# Design review: an antibody Fv against 4a-hydroxytetrahydrobiopterin dehydratase

The starting design is an antibody Fv modelled against bacterial 4a-hydroxytetrahydrobiopterin dehydratase, with CDR-H3 lying alongside one of the enzyme's strands. HC and LC mark the binder's heavy and light chains, each numbered sequentially.

Target: MDISKLTNSEITEELKNRLQHWKLIENKLQASFKLTSFAESLTLIAQIGTISEKLDHHAEIWNLYDQVTLSVWSHDAGGITERDLEFAQQATSAYQAIAGRGQAYQSQTTTSPPESA

Starting design: VH: QVQLVQSGAEVKKPGSSVKVSCKASGGTLNHYLISWVRQAPGQGLEWMGGIVIVFRIINYAQKFQGRVTITADESTSTAYMELSSLRSEDTAVYYCARNGALRNGDFFIIGMYMLIWGQGTTVTVSS VL: QSALTQPASVSASPGQSITISCTGTSSDVGGLGFVSWYQQHPGKAPKLLIFDVSKRASGVSHRFSGSKSGNTASLTISGLQAEDEADYYCASLADGPQFVFGTGTKVTVL

Predicted structure:
């Protein structure tokens, strides 16, 4: 089941509905994620490593400072399978958790100094 | 050992375009950041832009946006830089450079430094 | 984006130490910006000396060292030798995958 090649219609629907960071480029799923720092990029890459081991499925990982590009496909199926979509979904969730932590920290920093007890 | 070999010197008229090539020998450019840097006579270095060939990722310095076009040919590991609407102040030596990287199989971390430099291509813009 | 500011020239006698400053902003040198240093002899392509602020490239003499504090990075050349006479450029990563070079420093060995 996981090794079955998906049709272009199936892929397009998934990308449109819940994998909006991802594109189909030359029969591979590709996404570029921008973080706020090199440290956040390395954090994402470490989580991608964990995802890859859990799914027994590996992507090309490219990093320049605060940017991470992922490219994934199923060589044994000659295209995109459910395993690629699951990888993309988990990678996106990892990215959103890291980006949300940075966003939430910045949003929660208020102007008032602590009150004296 | 990787070497970057650039195309030969060019003499151009104002208003024309120039296209400089940068080819790897003894290695590949495809997963690396390839930068273009220029140096006018007696002046400093200016970063113009860069490309990651395999992912079609291209970034341009704001000063050159709209006049510079960076392209590549993955099959020959060759990068190109084309500068249009040439002016006399575009007279310079143009370098390509490959950033350093840490690589382990399909995992690439690109260094924030220019490690391997081409020999430079002199472009002279004169009437 | 404006070039990083370097002194135009620095001179010293053989055996002395010199320091070249490279001043940017909080969005490049002063942030998490990784600073690199390049040596360029006349008519030659630049050569990487220092990357990631303070790490020496392979084959570069321990006489070269790098540091940064606030918005200013520094290259120190100790035990100055005749072959150190060259132009020196810093560079920093800026917002986006943009690189910005310093204005350059001519080092003269007296």
């Amino acid at each position: 089941m996981d090794i079955s090649k998906l049709t272009n219609s199936e892929i397009t629907e998934e990308l449109k509905n819940r994998l909006q960071h991802w594109k189909l480029i030359e029969n591979k799923l590709q996404a570029s994620f921008k973080l706020t720092s090199f440290a956040e990029s390395l954090t994402l890459i470490a989580q991608i490593g964990t995802i890859s081991e859990k799914l027994d499925h590996h992507a090309e990982i490219w990093n320049l400072y605060d940017q991470v590009t992922l490219s994934v496909w199923s060589h044994d199926a000659g295209g995109i399978t459910e395993r690629d979509l699951e990888f993309a979904q988990q990678a996106t969730s990892a990215y959103q958790a890291i980006a949300g932590r940075g966003q939430a920290y910045q949003s929660q920093t208020t102007t008032s100094p602590p009150e004296s007890a | 050992q990787v070497q970057l070999v650039q195309s030969g010197a060019e003499v151009k008229k104002p208003g024309s375009s120039v296209k400089v090539s940068c080819k790897a020998s003894g290695g590949t450019l495809n997963h690396y950041l390839i930068s273009w840097v220029r140096q006018a006579p007696g002046q400093g270095l200016e970063w113009m832009g860069g490309i990651v060939i395999v992912f079609r990722i291209i970034n341009y310095a704001q000063k050159f946006q709209g006049r510079v076009t960076i392209t590549a040919d993955e099959s020959t590991s060759t990068a190109y830089m084309e500068l249009s609407s040439l002016r006399s102040e575009d007279t310079a030596v143009y370098y390509c450079a490959r950033n350093g990287a840490l690589r382990n199989g399909d995992f690439f971390i690109i260094g924030m430094y220019m490690l391997i430099w081409g020999q430079g291509t002199t472009v002279t813009v004169s009437s | 984006q404006s070039a990083l500011t370097q002194p135009a020239s620095v001179s010293a006698s053989p055996g002395q130490s010199i320091t070249i400053s490279c001043t940017g902003t909080s969005s490049d040198v002063g942030g998490l910006g990784f600073v690199s240093w390049y040596q360029q002899h006349p008519g030659k392509a630049p050569k990487l000396l220092i990357f990631d602020v303070s790490k020496r490239a392979s084959g570069v003499s321990h006489r070269f060292s790098g540091s940064k504090s606030g918005n200013t990075a520094s290259l120190t050349i100790s035990g100055l030798q005749a072959e150190d006479e060259a132009d020196y450029y810093c560079a920093s990563l800026a917002d986006g995958p943009q690189f910005v070079f310093g204005t350059g420093t001519k080092v003269t060995v007296l």

HC Asp106, Phe108 and Ile110 form backbone hydrogen bonds with target Ile61 and Asn63. Hydrophobic side chains from CDR-H2 and CDR-H3 gather around target Trp62, while LC Leu32, Phe34 and Leu93 meet target Tyr65. Every structure and effect on binding described here comes from computation rather than experiment.

## 1. HC Leu33→Gly and HC Gly111→Arg

HC Leu33 rests against target Leu64, while HC Gly111 has no steady contact. With both substitutions, predicted affinity decreases, and the starting Fv remains the working design. The complex cannot be modelled reliably; lost cover for target Leu64 or crowding by arginine could be responsible.

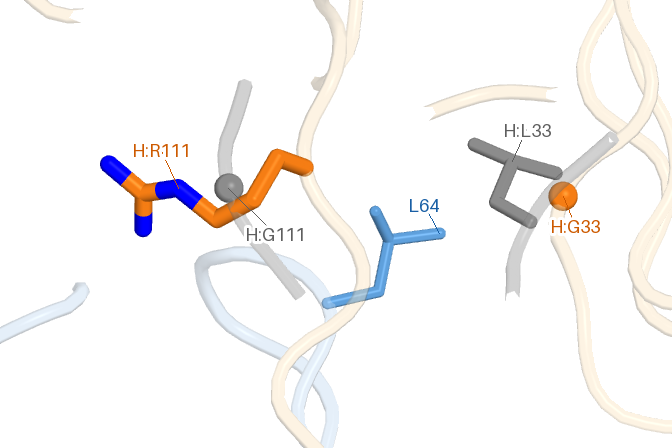
HC Leu33→Gly and HC Gly111→Arg with target Leu64, showing old side chains in gray, new ones in orange and target residues in blue. Only one of the repeated predictions is pictured each time, with dashes for its possible hydrogen bonds; the text counts only contacts that most of the models share.

## 2. HC Ile110→Leu and LC Phe34→Leu

The HC Ile110 side chain touches target Trp62 and Leu64, and LC Phe34 meets target Phe38 and Tyr65. This design is a poorer predicted binder. Its placement is uncertain, but both substitutions preserve hydrophobicity, which suggests that shape or aromatic character matters.

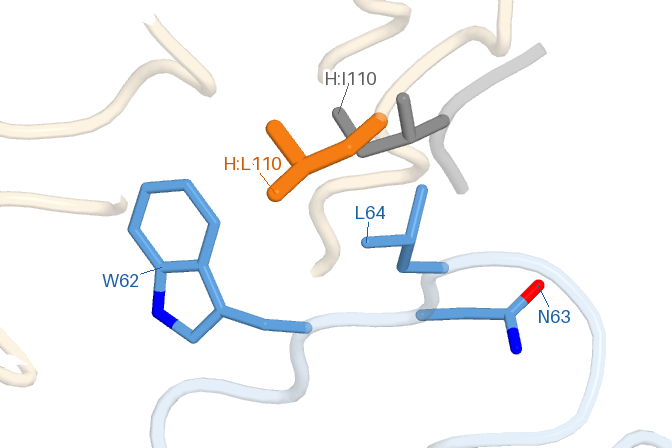
HC Ile110→Leu with target Trp62, Asn63 and Leu64.

## 3. HC Asp106→Met and LC Asp95→Tyr

HC Asp106 lies against target Glu60, another acid, while LC Asp95 has no consistent partner. Predicted binding is much weaker, and no dependable binding geometry emerges. Any relief of charge repulsion may be outweighed by the bulk of one or both new side chains.

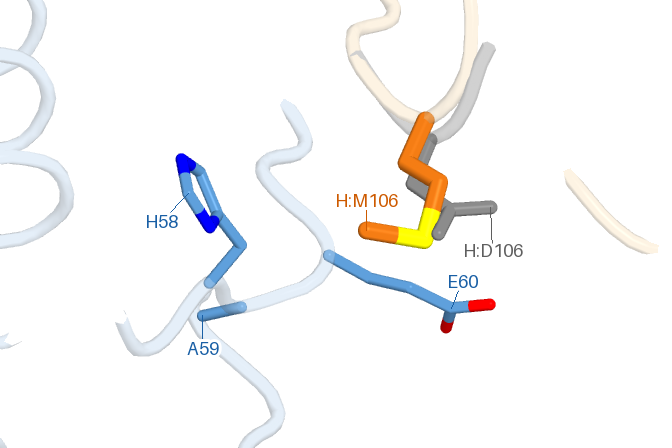
HC Asp106→Met with target His58, Ala59 and Glu60.

## 4. HC Asp106→Asn and HC Phe108→Tyr

Both original residues pair with the target strand, HC Asp106 beside target Glu60 and HC Phe108 against target Trp62. Predicted affinity increases, and this becomes the working design.

The new residues keep those neighbours and the backbone bonds. Asparagine plausibly relieves repulsion from target Glu60 while retaining aspartate's size and polarity, though the tyrosine may also contribute.

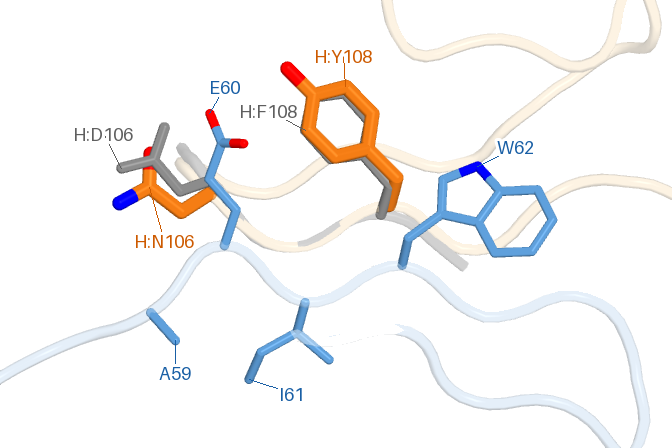
HC Asp106→Asn and HC Phe108→Tyr with target Ala59, Glu60, Ile61 and Trp62.

## 5. HC Ile57→Val

HC Ile57, in CDR-H2, leans on target Thr69. Shortening it is predicted to weaken binding, so isoleucine stays. The new contacts are uncertain, but valine, one carbon smaller, may not reach the target strand as well.

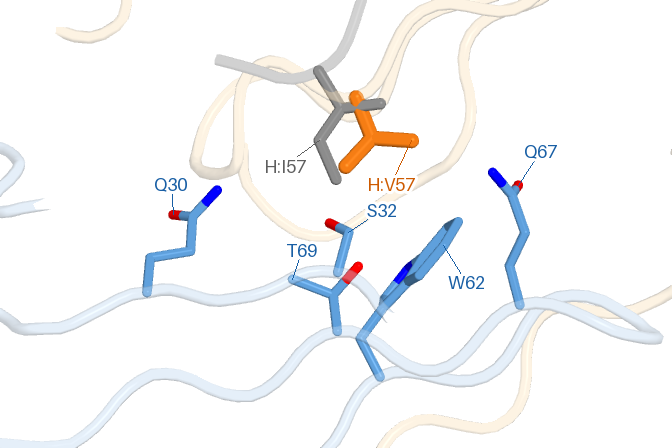
HC Ile57→Val with target Gln30, Trp62 and Thr69.

## 6. HC Asn106→Ile and HC Ile109→Thr

HC Asn106 touches target Glu60 and bonds to the backbone of target Ile61; HC Ile109 only grazes target Asn63. Predicted affinity decreases sharply, with no reliable model of the complex. Together with design 3, this suggests that HC position 106 disfavors hydrophobic side chains, although a second substitution clouds both cases.

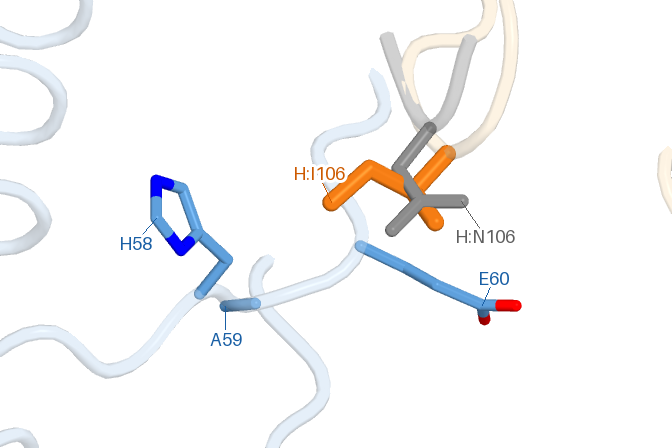
HC Asn106→Ile with target His58, Ala59 and Glu60.

## 7. HC Val52→Phe and HC Phe55→Lys

Both CDR-H2 residues contact target Trp62. HC Phe55 also covers target Gln30, Thr69 and Ser71, with a backbone hydrogen bond to the glutamine. The result is a poorer predicted binder whose orientation is unresolved. Lysine probably cannot replace the broad ring, and phenylalanine may be too large for HC position 52.

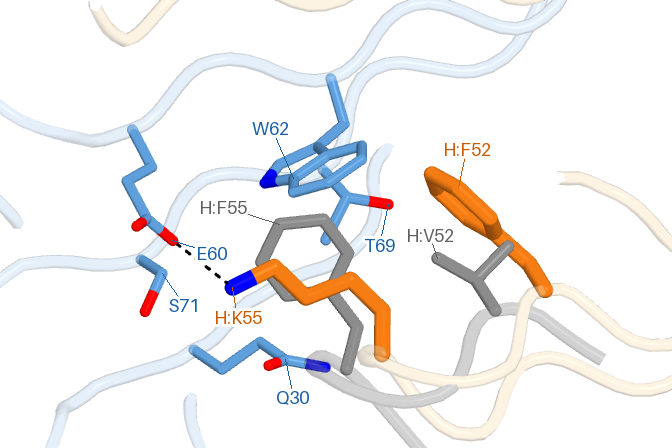
HC Phe55→Lys and HC Val52→Phe with target Gln30, Glu60, Trp62, Thr69 and Ser71.

## 8. HC Phe107→Ile

HC Phe107 reaches from CDR-H3 to target Ile45, in a helix, and target Ile61, in the paired strand. Predicted binding is much stronger with isoleucine, which joins the working design.

In this model HC Ile107 touches only target Ile61, and HC Asn106 loses its contact with target Glu60. The contacts do not explain the gain. A smaller, beta-branched side chain may fit more easily or favor the extended backbone that strand pairing requires.

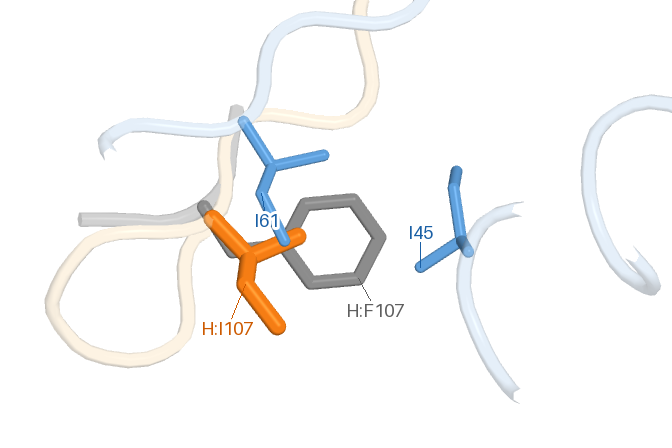
HC Phe107→Ile with target Ile45 and Ile61.

## 9. HC Asn104→Leu and HC Met112→Gln

Within CDR-H3, HC Asn104 has no persistent contact and HC Met112 lies against target Tyr65. The pair is predicted to strengthen binding, and both substitutions are carried forward.

HC Leu104 also finds no steady partner, and HC Gln112 just brushes target Leu64 and Tyr65. Meanwhile LC Leu93 and Pro97 gain contact with target Leu64, and LC Phe34 leaves target Phe38 and Tyr65. The benefit may come from this resettling of the light chain, but neither substitution can be credited alone.

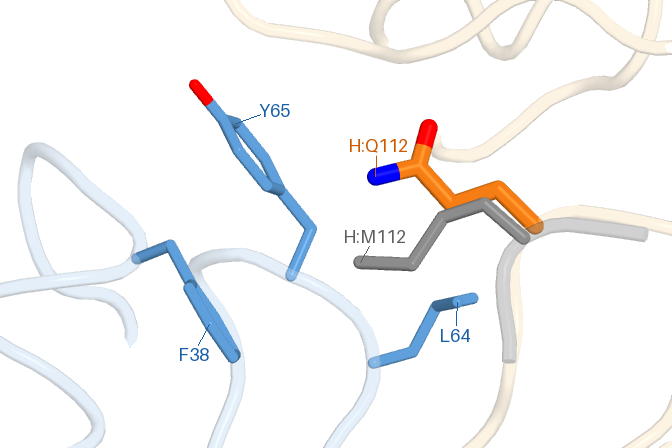
HC Met112→Gln with target Phe38, Leu64 and Tyr65.

## 10. HC Ile110→Leu and LC Asp95→Ser

HC Ile110 now contacts target Trp62, Asn63 and Leu64, and LC Asp95 forms a salt bridge with target Lys34. Predicted affinity decreases.

Leucine keeps the same partners, while serine offers target Lys34 a hydrogen bond without the charge attraction. HC Phe55 also parts from target Glu60, and HC Ile57 from target Trp62. The missing salt bridge and looser CDR-H2 packing could both contribute.

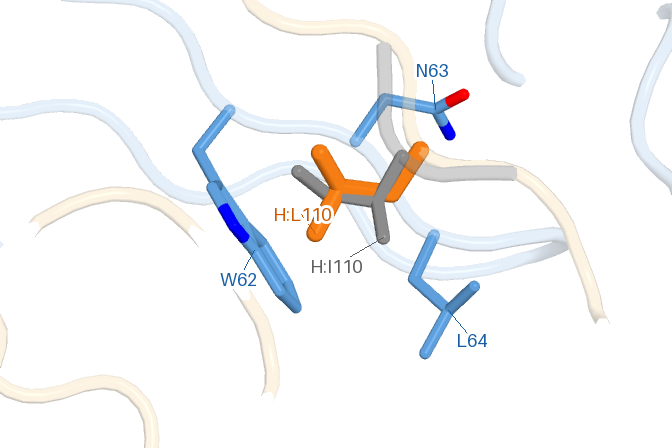
HC Ile110→Leu with target Trp62, Asn63 and Leu64.

## 11. HC Ile110→Leu

Here only HC Ile110 changes, at its seat against target Trp62, Asn63 and Leu64. Predicted binding is weaker.

Leucine retains the backbone bond to target Asn63 but nestles only against target Trp62, and LC Leu93 and Pro97 lose target Leu64. Because the two side chains are isomers, the position of the branch is the likely cause.

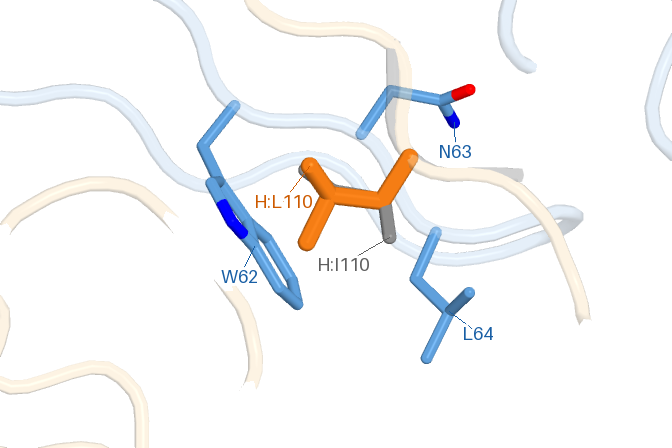
HC Ile110→Leu beside target Trp62, Asn63 and Leu64.

## 12. HC Val52→Leu

HC Val52 sits against the ring of target Trp62. Lengthening it gives a poorer predicted binder.

Leucine still reaches the ring, but HC His31 loses its packing against target Glu60 and its backbone hydrogen bond to target Trp62. LC Leu93 also loses target Tyr65. Extra bulk seems to displace other contacts, a reading consistent with design 7.

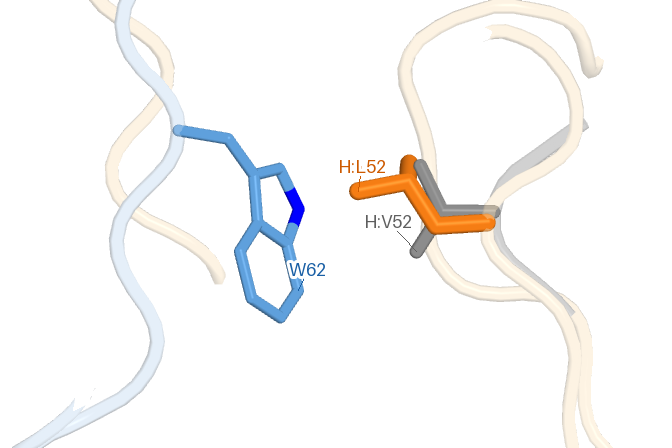
HC Val52→Leu with target Trp62.

## 13. HC Arg56→Asp

HC Arg56, in CDR-H2, forms a salt bridge with Glu26 in a target loop. Reversing the charge is predicted to weaken binding.

Aspartate makes no lasting contact, HC Ile57 loses target Trp62, and LC Leu93 loses target Tyr65. Loss of attraction to the acidic loop is the simplest explanation.

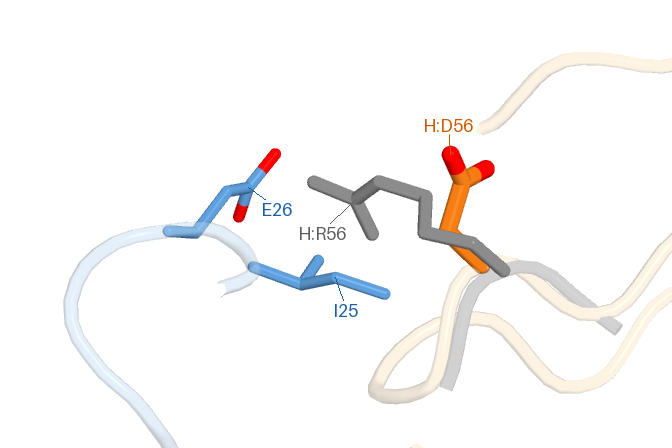
HC Arg56→Asp with target Ile25 and Glu26.

## 14. HC His31→Lys and LC Leu93→Val

HC His31, in CDR-H1, hydrogen-bonds to target Glu60 and has a backbone bond with target Trp62. LC Leu93 touches target Leu64 and Tyr65. With both replaced, predicted affinity decreases.

Lysine gains a salt bridge to target Glu60 but lacks the bond to target Trp62. Valine has no steady contact, and HC Phe55 loses target Glu60. The new charge pair apparently cannot offset these losses.

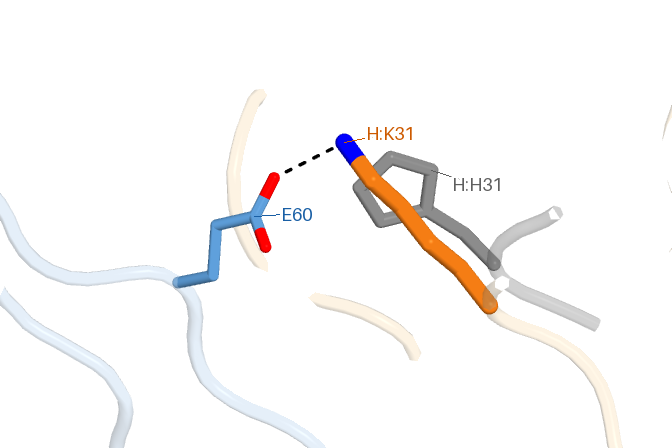
HC His31→Lys with target Glu60.

## 15. HC Ile110→Leu and LC Pro97→Ala

HC Ile110 and LC Pro97 both press against target Leu64, with the isoleucine also meeting target Trp62 and Asn63. This design is a far poorer predicted binder.

Leucine keeps target Trp62 and the backbone bond to target Asn63, but neither new residue holds target Leu64. HC His31 also loses its bond to target Trp62. The drop exceeds that of design 11, suggesting that proline contributes through packing or by stiffening CDR-L3.

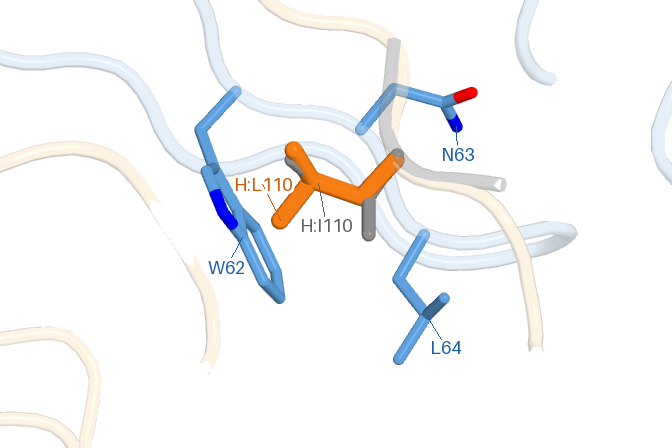
HC Ile110→Leu alongside target Trp62, Asn63 and Leu64.

## What the predictions favor

Design 9 is the best overall, with much stronger predicted binding than the start and a confidently modelled interface. It carries HC Asn104→Leu, Asp106→Asn, Phe107→Ile, Phe108→Tyr and Met112→Gln.

Final design: VH: QVQLVQSGAEVKKPGSSVKVSCKASGGTLNHYLISWVRQAPGQGLEWMGGIVIVFRIINYAQKFQGRVTITADESTSTAYMELSSLRSEDTAVYYCARNGALRLGNIYIIGQYMLIWGQGTTVTVSS VL: QSALTQPASVSASPGQSITISCTGTSSDVGGLGFVSWYQQHPGKAPKLLIFDVSKRASGVSHRFSGSKSGNTASLTISGLQAEDEADYYCASLADGPQFVFGTGTKVTVL

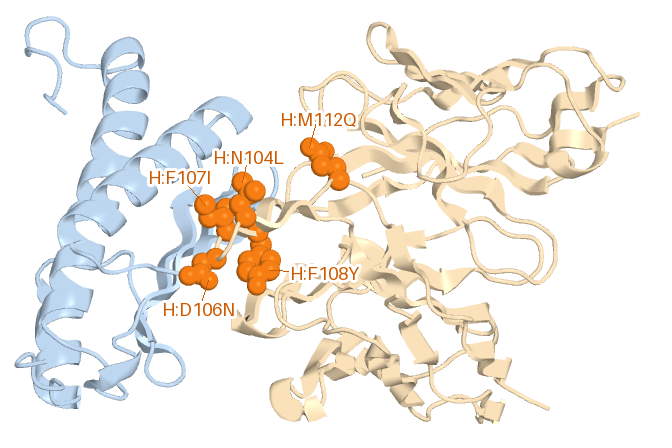
The final complex, with the target in pale blue, the binder in pale orange and side chains that differ from the start as orange spheres.

The predictions favor a CDR-H3 whose backbone pairs with target Ile61 and Asn63 through HC positions 106, 108 and 110. Isoleucine is preferred to phenylalanine at HC 107, where it meets target Ile45 and Ile61 in the final model, and to leucine at HC 110. Small, neutral, polar HC Asn106 is favored together with HC Tyr108, and HC Leu104 with HC Gln112; both are supported only as pairs.

Around target Trp62, the models favor compact HC Val52, aromatic HC Phe55, hydrophobic HC Ile57 and hydrogen-bonding HC His31. Target Leu64 and Tyr65 suit nonpolar cover from LC Leu93, with LC Pro97 helping at the former. Complementary charges complete the site: HC Arg56 faces target Glu26, and LC Asp95 faces target Lys34.

Single substitutions argue against enlarging HC Val52, shortening HC Ile57, making HC 56 acidic or placing leucine at HC 110. Paired substitutions warn less directly against hydrophobic residues at HC 106 and against trimming LC Leu93 or Pro97. Across this site, predicted affinity appears to depend on side-chain shape more than on hydrophobicity alone.